The starting design is an antibody Fv directed at the XisI protein from the Terrabacteria group.

Target sequence: MERINYSELIQKILKGHLANDLNDTEVQLICDPKEHHYLIINLGWKEAEYQRVYGCIIHIDIKDNKIWIQRDFTEVGIANELLAAGVPKQDIVLGFQAPYKRKFTEFAVG

Starting design: VH: QVQLVQSGAEVKKPGASVKVSCKASGYNFLNGLFNWMRQAPGQGLEWMGWIYPEDATTTYADKFQGRVTFTLDTSISTAYMELSRLRSDDTAVYYCARDDVLREPSDGFLIWGQGTLVTVSS VL: DVVMTQSPLSLPVTLGQPASISCRSSQSLFQDSGNTYLHWYLQKPGQSPQLLIYEVSNRASGVPDRFSGSGSGTDFTLKISRVEAEDVGVYYCMQGTFPPPTFGQGTKLEIK

Co-folded model of the target and the binder:
Amino acid sequence: MERINYSELIQKILKGHLANDLNDTEVQLICDPKEHHYLIINLGWKEAEYQRVYGCIIHIDIKDNKIWIQRDFTEVGIANELLAAGVPKQDIVLGFQAPYKRKFTEFAVG
Amino acid sequence: QVQLVQSGAEVKKPGASVKVSCKASGYNFLNGLFNWMRQAPGQGLEWMGWIYPEDATTTYADKFQGRVTFTLDTSISTAYMELSRLRSDDTAVYYCARDDVLREPSDGFLIWGQGTLVTVSS
Amino acid sequence: DVVMTQSPLSLPVTLGQPASISCRSSQSLFQDSGNTYLHWYLQKPGQSPQLLIYEVSNRASGVPDRFSGSGSGTDFTLKISRVEAEDVGVYYCMQGTFPPPTFGQGTKLEIK
């Protein structure tokens, strides 16, 4: 029971981001715990410009028991939240970085 | 919060060397790449290379291979670029730049130093 | 090295009018498993370059929403919906998909 369940941790972290209001739009949590895809999507219309908003704010995958951060537009940083929860650096992959740059961090390359 | 502060302007003669410093604050100095660029007067940006502070691994752009050296002083979170055998066409503003590793944007030179003008005149 | 070609190199614009800058790469910046690391910078007169748009279409923090980026493969576009006086400067595209990172030649935006 001391082992971290990454799926449950990710869902808990992402639920904490649902209260954020980005550009007068709605945020939605999308979870596939079977295939391990976890997303926050921002969508709606910008009031002043009649502009369609549709975009991914956070995208996290679990692959081979590692947490891949595929998209992170948060101010706090998802990697920071995972570290604070006790996830080892070597279980975190900064998927939003170009592949050749990942080895120039303290995190896993893949 | 993350800042890159560079050393002041320099005037050099052809054949001399110059060493520009770039002091980082507000993040983990060892994590991520330190990039160097330059910009000759009225010209575009030119990438010179990078250094990984954690192990000092370097890559130099081919144009500068053999004349440029990147070094570090990790105790004061400072990167250095030394360019030797200066020519008049090395007159440029020299920049350091970094990404924020922990979140996006993390690949796109988010953080730039203020630039260091190096003038090479005979 | 990937060559980045900008068009136009000089862009005079009337205040309040739209502006568009093209950037083309010598090879596709598409990666099957990843993002396209195509970025735009603005260098205002006398200043360091500042990141404007990253990864094709994402605005950096503090960048007004009149700036937008689009494109894929080899063709990319920066648009300003209504040019303001503070938008004057030189715009650069840069690719980070393949080492080494490479910049376009720059596009000088001026108010006419």
């Amino acid at each position: 029971m001391e082992r971290i369940n990454y799926s449950e941790l990710i869902q808990k972290i992402l639920k904490g981001h649902l209260a954020n209001d980005l550009n007068d739009t709605e945020v939605q949590l999308i979870c596939d715990p079977k295939e391990h895809h976890y997303l926050i999507i921002n969508l709606g219309w910008k009031e002043a410009e009649y502009q369609r908003v549709y975009g991914c704010i956070i995208h996290i995958d679990i692959k081979d028991n590692k947490i891949w951060i595929q998209r992170d537009f948060t101010e706090v940083g998802i990697a920071n939240e995972l570290l604070a929860a006790g996830v080892p650096k070597q279980d975190i992959v900064l998927g939003f970085q170009a592949p050749y740059k990942r080895k120039f961090t303290e995190f896993a390359v893949g | 919060q993350v800042q890159l502060v560079q050393s002041g302007a320099e005037v050099k003669k052809p054949g001399a060397s110059v060493k520009v410093s770039c002091k980082a604050s507000g993040y983990n100095f060892l994590n991520g790449l330190f990039n160097w660029m330059r910009q000759a007067p009225g010209q575009g940006l030119e990438w010179m290379g990078w250094i990984y502070p954690e192990d000092a691994t370097t890559t130099y752009a081919d144009k500068f291979q053999g004349r440029v050296t990147f070094t570090l002083d990790t105790s004061i979170s400072t990167a250095y670029m030394e360019l030797s055998r200066l020519r008049s066409d090395d007159t440029a503003v020299y920049y350091c730049a970094r990404d924020d590793v922990l979140r996006e944007p993390s690949d796109g030179f988010l953080i730039w130093g203020q630039g260091t003008l190096v003038t090479v005149s005979s | 090295d990937v060559v980045m070609t900008q068009s136009p190199l000089s862009l005079p614009v009337t205040l309040g009018q739209p502006a568009s800058i093209s950037c083309r790469s010598s090879q596709s910046l598409f990666q099957d498993s990843g993002n396209t690391y195509l970025h735009w910078y603005l260098q205002k007169p006398g200043q360091s370059p500042q990141l404007l748009i990253y990864e094709v279409s994402n605005r950096a923090s503090g960048v007004p929403d009149r700036f937008s980026g689009s494109g894929s493969g080899t063709d990319f576009t920066l648009k300003i919906s209504r040019v303001e006086a503070e938008d004057v400067g030189v715009y650069y595209c840069m690719q980070g998909t393949f080492p080494p990172p490479t910049f376009g030649q720059g596009t000088k935006l001026e108010i006419k």

Binder residues carry H: for the heavy chain or L: for the light, numbered sequentially along each chain; residues without a prefix belong to the target. CDR-H3 reaches from Arg71 and Phe73 across Phe96 to Lys101 and Phe107. CDR-H1 and CDR-H2 gather around Phe104, while the light chain meets Arg71, Phe73 and the stretch from Phe96 to Tyr100. All structures and binding effects here are computed predictions, not laboratory measurements. Each candidate is made from the best design so far, called the template.

The first mutation is H: leucine 102 to tyrosine, in CDR-H3, where the leucine rests against Phe107. The tyrosine form is predicted to perform better than the starting design and becomes the template. It keeps Phe107 and adds Asn80, probably because a larger ring with a polar tip suits a patch that is part aromatic, part polar.

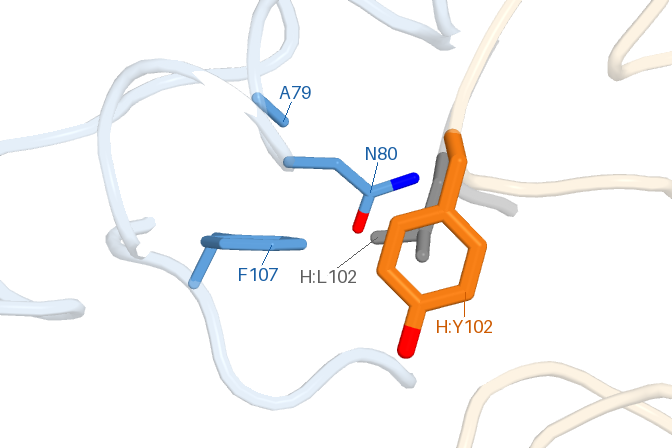
H: leucine 102 to tyrosine, with the old side chain gray, the new one orange, and target Ala79, Asn80 and Phe107 blue. Only one of the repeated predictions is pictured each time, with dashes for its possible hydrogen bonds; the text counts only contacts that most of the models share.

Next door, H: arginine 103 to valine replaces a residue that lies along Glu75 and hydrogen-bonds to its backbone. The computed outcome is a loss of binding. Valine only grazes the surface, and seems too short and nonpolar to replace those contacts.

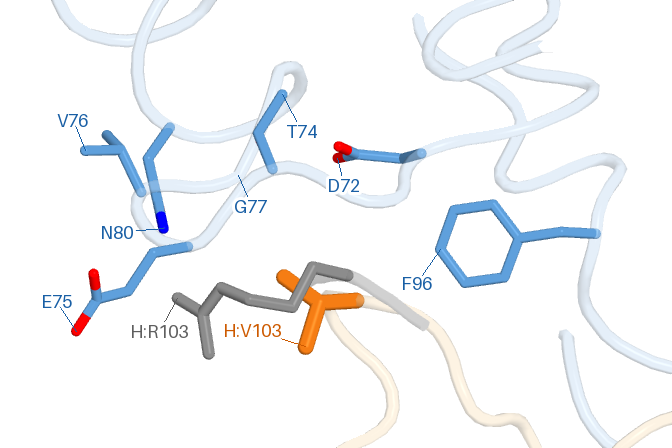
H: arginine 103 to valine, near Thr74, Glu75 and Gly77.

One candidate combines H: asparagine 31 to leucine, H: tyrosine 102 to methionine and L: tyrosine 54 to valine. The old residues contact, respectively, the Glu106 backbone, Asn80 with Phe107, and Phe73. This variant is predicted to perform worse than the template. H:Met102 keeps its neighbours and adds Ala79, but H:Leu31 trades a hydrogen bond for packing, and L:Val54 lets go of Phe73. Either loss could contribute.

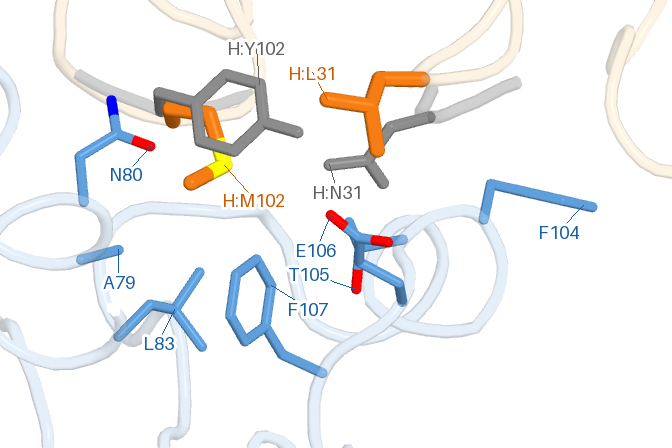
H: tyrosine 102 to methionine and H: asparagine 31 to leucine, with Asn80, Glu106 and Phe107.

In CDR-L3, L: threonine 97 to tryptophan enlarges a residue that brushes Tyr100. When binding is modelled, the result is a loss relative to the template. The indole reaches Ala98, but H:Trp50 leaves Phe104 and H:Asp107 leaves Lys101, suggesting that the bulk shifts the surrounding interface.

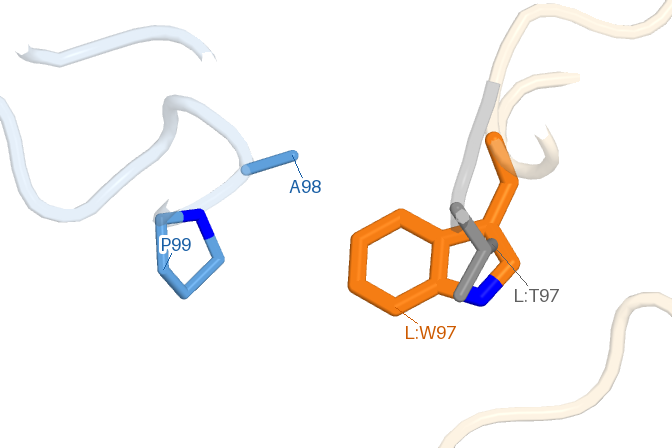
L: threonine 97 to tryptophan, beside Ala98 and Pro99.

H: aspartate 99 to leucine changes the CDR-H3 residue that forms a salt bridge with Lys101. The leucine form is expected to perform far worse than the template. It still touches Lys101, but probably leaves that positive charge against a hydrocarbon with nothing to balance it.

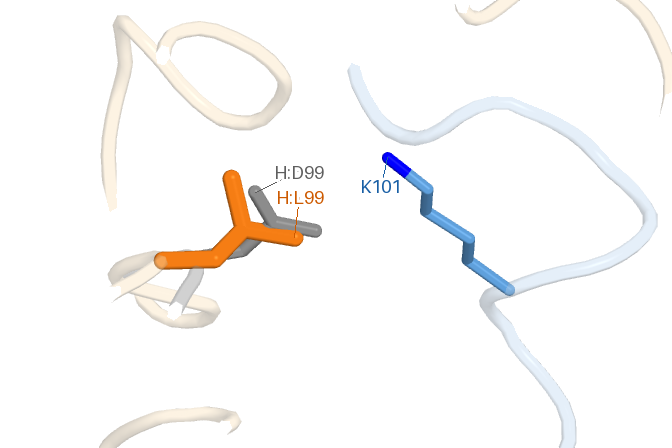
H: aspartate 99 to leucine, facing Lys101.

H: arginine 103 to glutamate reverses the charge beside Glu75. The predicted outcome is weaker binding. The glutamate abandons Glu75 and only skims Phe96. Repulsion is plausible, but since neutral valine also falls short, losing the arginine's own contacts is the simpler shared explanation.

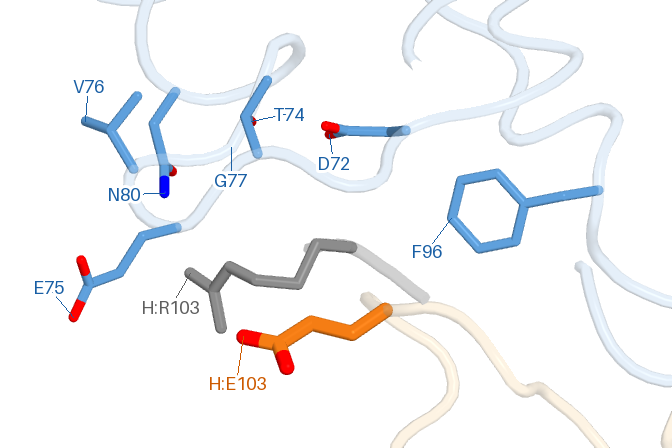
H: arginine 103 to glutamate, with Glu75, Gly77 and Phe96.

Now take H: aspartate 55 to asparagine and H: threonine 57 to serine in CDR-H2, with H: aspartate 107 to asparagine in CDR-H3. H:Asp55 has no stable partner, H:Thr57 grazes Phe104, and H:Asp107 lies against Lys101. The variant performs better in the prediction, and all three mutations enter the template.

H:Asn55 hydrogen-bonds to Glu106 and the Phe104 backbone, and H:Asn107 to the backbone of Phe96 and Ala98, while H:Ser57 makes no lasting contact. H:Glu54 gains a salt bridge with Lys89 and the CDR-H3 backbone engages Gln97, although CDR-H1 gives up contacts. Unlike aspartate, an asparagine side chain can donate hydrogen bonds and approach Glu106 without repulsion. That may explain the gain, but no single mutation can be credited.

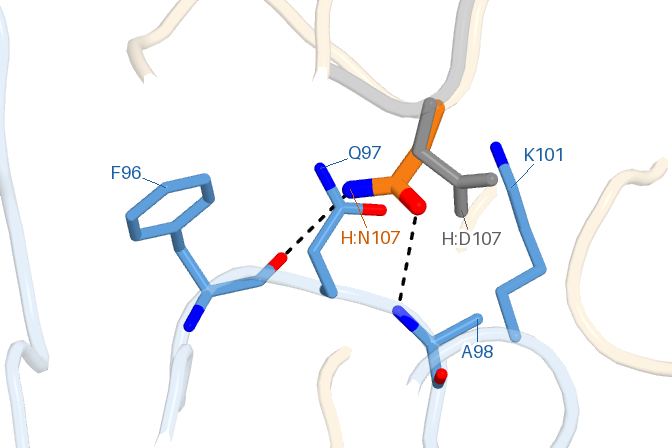
H: aspartate 107 to asparagine, among Phe96, Gln97, Ala98 and Lys101.

The next candidate carries H: glutamate 104 to valine, L: tyrosine 37 to phenylalanine and L: proline 101 to alanine. H:Glu104, in CDR-H3, forms a salt bridge with Arg71, hydrogen-bonds to the Asp72 backbone and nestles against Phe73 and Phe96. L:Tyr37, in CDR-L1, bonds to the backbone from Phe96 to Ala98, and L:Pro101 brushes Tyr100. Modelled binding shows a large loss relative to the template. No reliable bound arrangement emerges, so new contacts cannot be described. Removing both a carboxylate and a hydroxyl is a plausible cause.

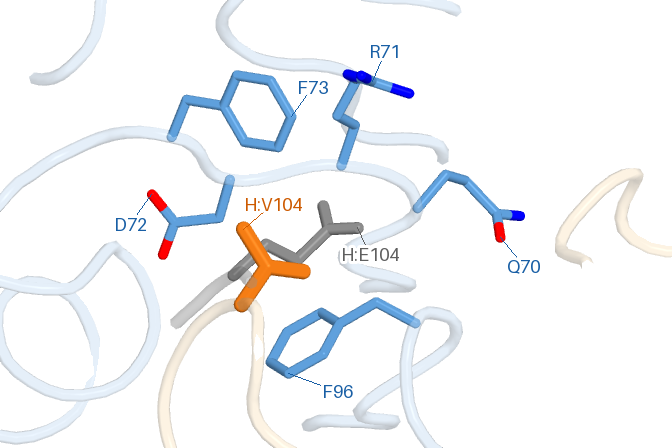
H: glutamate 104 to valine, with Arg71, Asp72, Phe73 and Phe96.

H: glutamate 104 to isoleucine and L: tyrosine 37 to isoleucine revisit those sites, joined by L: serine 33 to aspartate, where the backbone bonds to Arg102. This form is predicted to perform far worse than the template. L:Asp33 adds a salt bridge with Arg102, but H:Ile104 retains only packing and L:Ile37 hardly reaches the target. The new ion pair apparently cannot make up for the lost polar contacts.

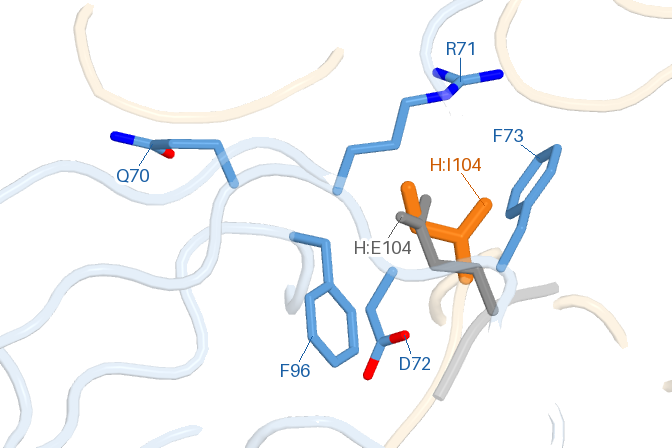
H: glutamate 104 to isoleucine, with Arg71, Asp72, Phe73 and Phe96.

Made alone, H: glutamate 104 to glutamine gives Arg71 a neutral neighbour of similar shape. The computed outcome is a loss of binding. The hydrogen bonds to Asp72 survive while the salt bridge disappears, which suggests that the charge itself matters.

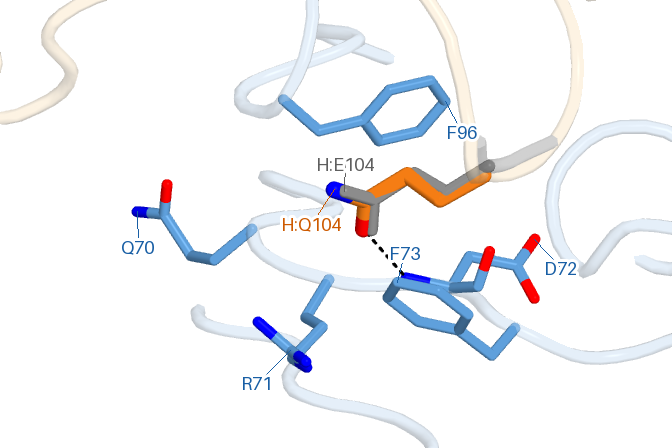
H: glutamate 104 to glutamine, with Arg71, Asp72, Phe73 and Phe96.

In CDR-H2, H: tyrosine 52 to serine replaces a ring lying on Phe104 and Thr105. The variant is expected to perform far worse than the template. Serine touches Phe104 and bonds to its backbone but loses Thr105, and H:Glu54 now sits near the like-charged Glu106. The ring may both cover the surface and position its loop.

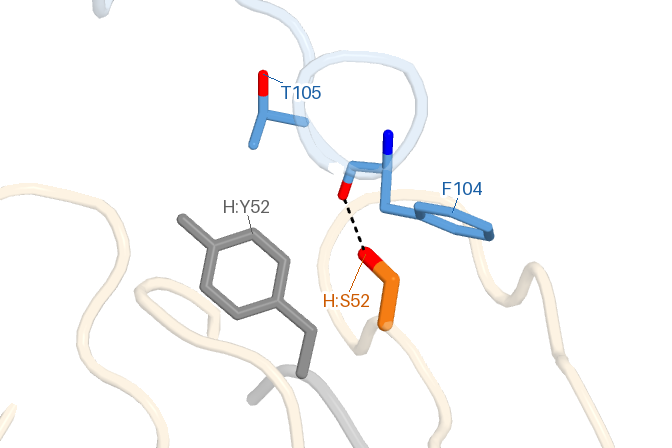
H: tyrosine 52 to serine, beside Phe104 and Thr105.

Another candidate joins H: tyrosine 52 to phenylalanine, H: asparagine 55 to tyrosine and L: glycine 34 to arginine. The heavy-chain pair covers Phe104 through Glu106, and the glycine skims Pro99. In predicted binding, the result is a large loss. H:Phe52 preserves the ring contacts, H:Tyr55 bonds to Lys89 in place of Phe104 and Glu106, and L:Arg34 pairs with Asp61. Losing the asparagine's hydrogen bonds may matter, though the effects cannot be separated.

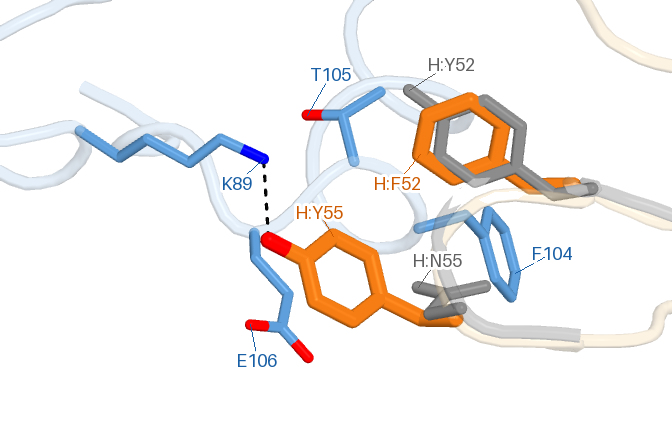
H: asparagine 55 to tyrosine and H: tyrosine 52 to phenylalanine, with Lys89, Phe104, Thr105 and Glu106.

H: valine 101 to threonine alters a CDR-H3 residue whose side chain meets Thr105 and whose backbone bonds to Gln97. The threonine form is computed to perform worse than the template. The backbone bond stays but the Thr105 contact goes. Since the two side chains are similar in size, the site seems to prefer a nonpolar one.

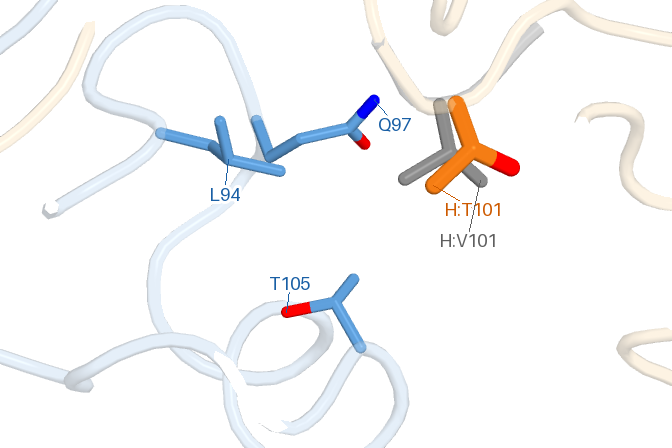
H: valine 101 to threonine, near Leu94, Gln97 and Thr105.

H: asparagine 55 to arginine comes with L: phenylalanine 98 to leucine and L: proline 99 to methionine. The asparagine bonds to Phe104 and Glu106; the phenylalanine grazes Tyr100, and the proline rests on it. The predicted outcome is a large loss of binding. H:Arg55 forms a salt bridge with Glu106, and the Tyr100 contacts look much as before. However, the asparagine's hydrogen bonds vanish, as does the bond from H:Asn107 to Phe96, perhaps outweighing the new attraction.

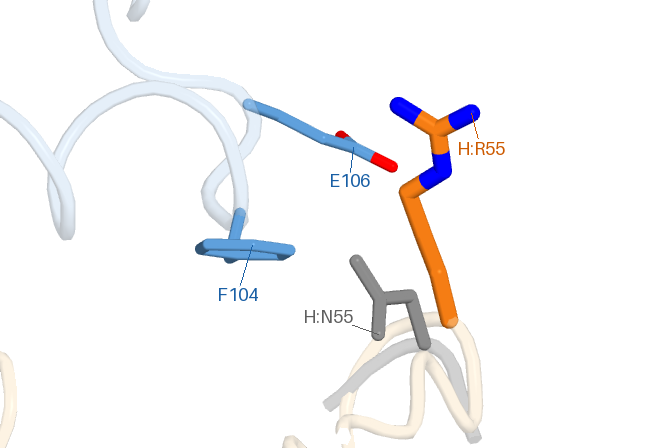
H: asparagine 55 to arginine, beside Phe104 and Glu106.

H: valine 101 to isoleucine adds one carbon to the side chain touching Thr105. This variant performs worse than the template in the prediction. Its own contacts persist and do not explain the result, though H:Asn55 loses its hydrogen bond to Glu106.

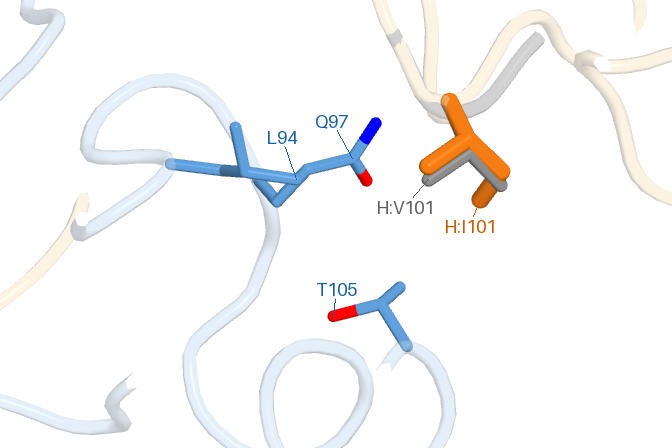
H: valine 101 to isoleucine, near Leu94, Gln97 and Thr105.

H: valine 101 to tyrosine puts a ring at the same spot beside Thr105. When binding is computed, the result is a large loss relative to the template. Tyrosine adds contacts with Leu94 and Phe107, but hydrogen bonds break between H:Asn55 and Glu106 and between H:Asp100 and Gln97. Together with isoleucine, this suggests that extra bulk here displaces neighbours.

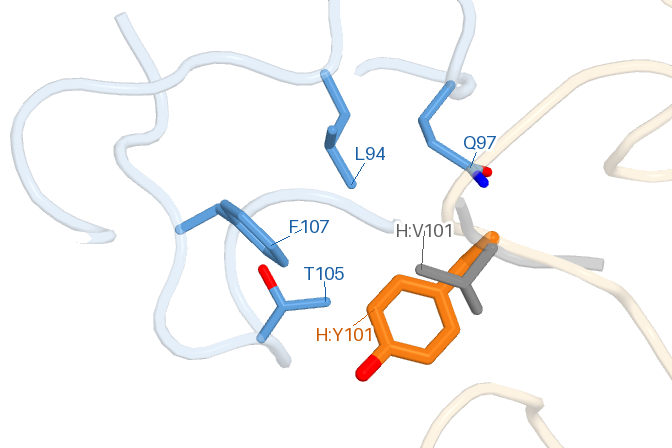
H: valine 101 to tyrosine, among Leu94, Gln97, Thr105 and Phe107.

L: proline 99 to glycine removes the CDR-L3 ring that rests on Tyr100. The glycine form is predicted to perform better and becomes the template. It scarcely touches Tyr100, while H:Arg103 gains a hydrogen bond to the Phe73 backbone. The local contacts do not explain the gain; a more flexible loop may let the Fv settle differently.

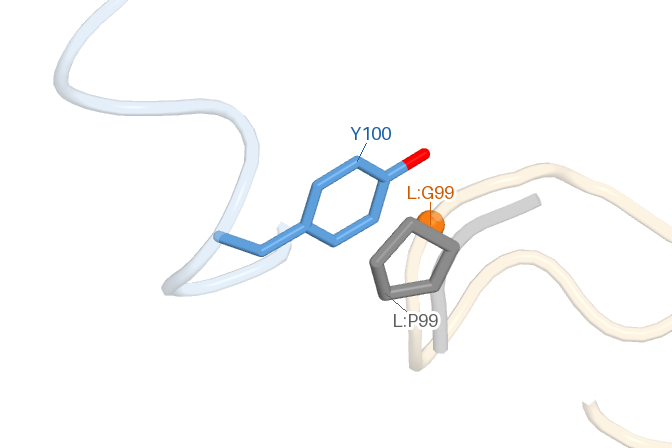
L: proline 99 to glycine, beside Tyr100.

This candidate is the best overall. It carries H:Asn55, H:Ser57, H:Tyr102, H:Asn107 and L:Gly99, has a confidently modelled interface, and is predicted to bind far better than the start.

Final design: VH: QVQLVQSGAEVKKPGASVKVSCKASGYNFLNGLFNWMRQAPGQGLEWMGWIYPENASTTYADKFQGRVTFTLDTSISTAYMELSRLRSDDTAVYYCARDDVYREPSNGFLIWGQGTLVTVSS VL: DVVMTQSPLSLPVTLGQPASISCRSSQSLFQDSGNTYLHWYLQKPGQSPQLLIYEVSNRASGVPDRFSGSGSGTDFTLKISRVEAEDVGVYYCMQGTFGPPTFGQGTKLEIK

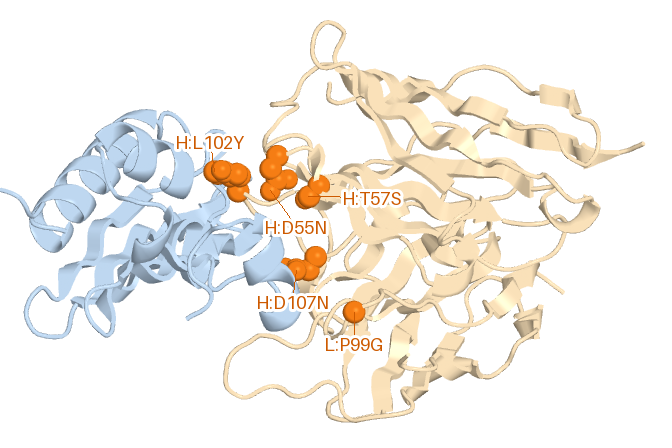
The final complex, with the target pale blue, the binder pale orange, and side chains that differ from the start as orange spheres.

For this target, the predictions favor an interface carried by CDR-H3, with acidic H:Asp99 and H:Glu104 facing Lys101 and Arg71. Between them they prefer a small nonpolar H:Val101, an aromatic H:Tyr102 spanning Asn80 and Phe107, and a long hydrogen-bond donor, H:Arg103, beside Glu75. In the flanking loops they favor the ring of H:Tyr52 on Thr105, and glycine over proline at L:99. Neutral amides at H:55 and H:107 and the hydroxyl of L:Tyr37 also appear to suit Glu106 and the backbone around Phe96, though that evidence comes from combined mutations.

The predictions discourage replacing the acidic anchors with neutral residues, shrinking H:Tyr52 to serine, and making H:Val101 larger or more polar. They also discourage extra packing or new salt bridges that come at the expense of the existing hydrogen bonds.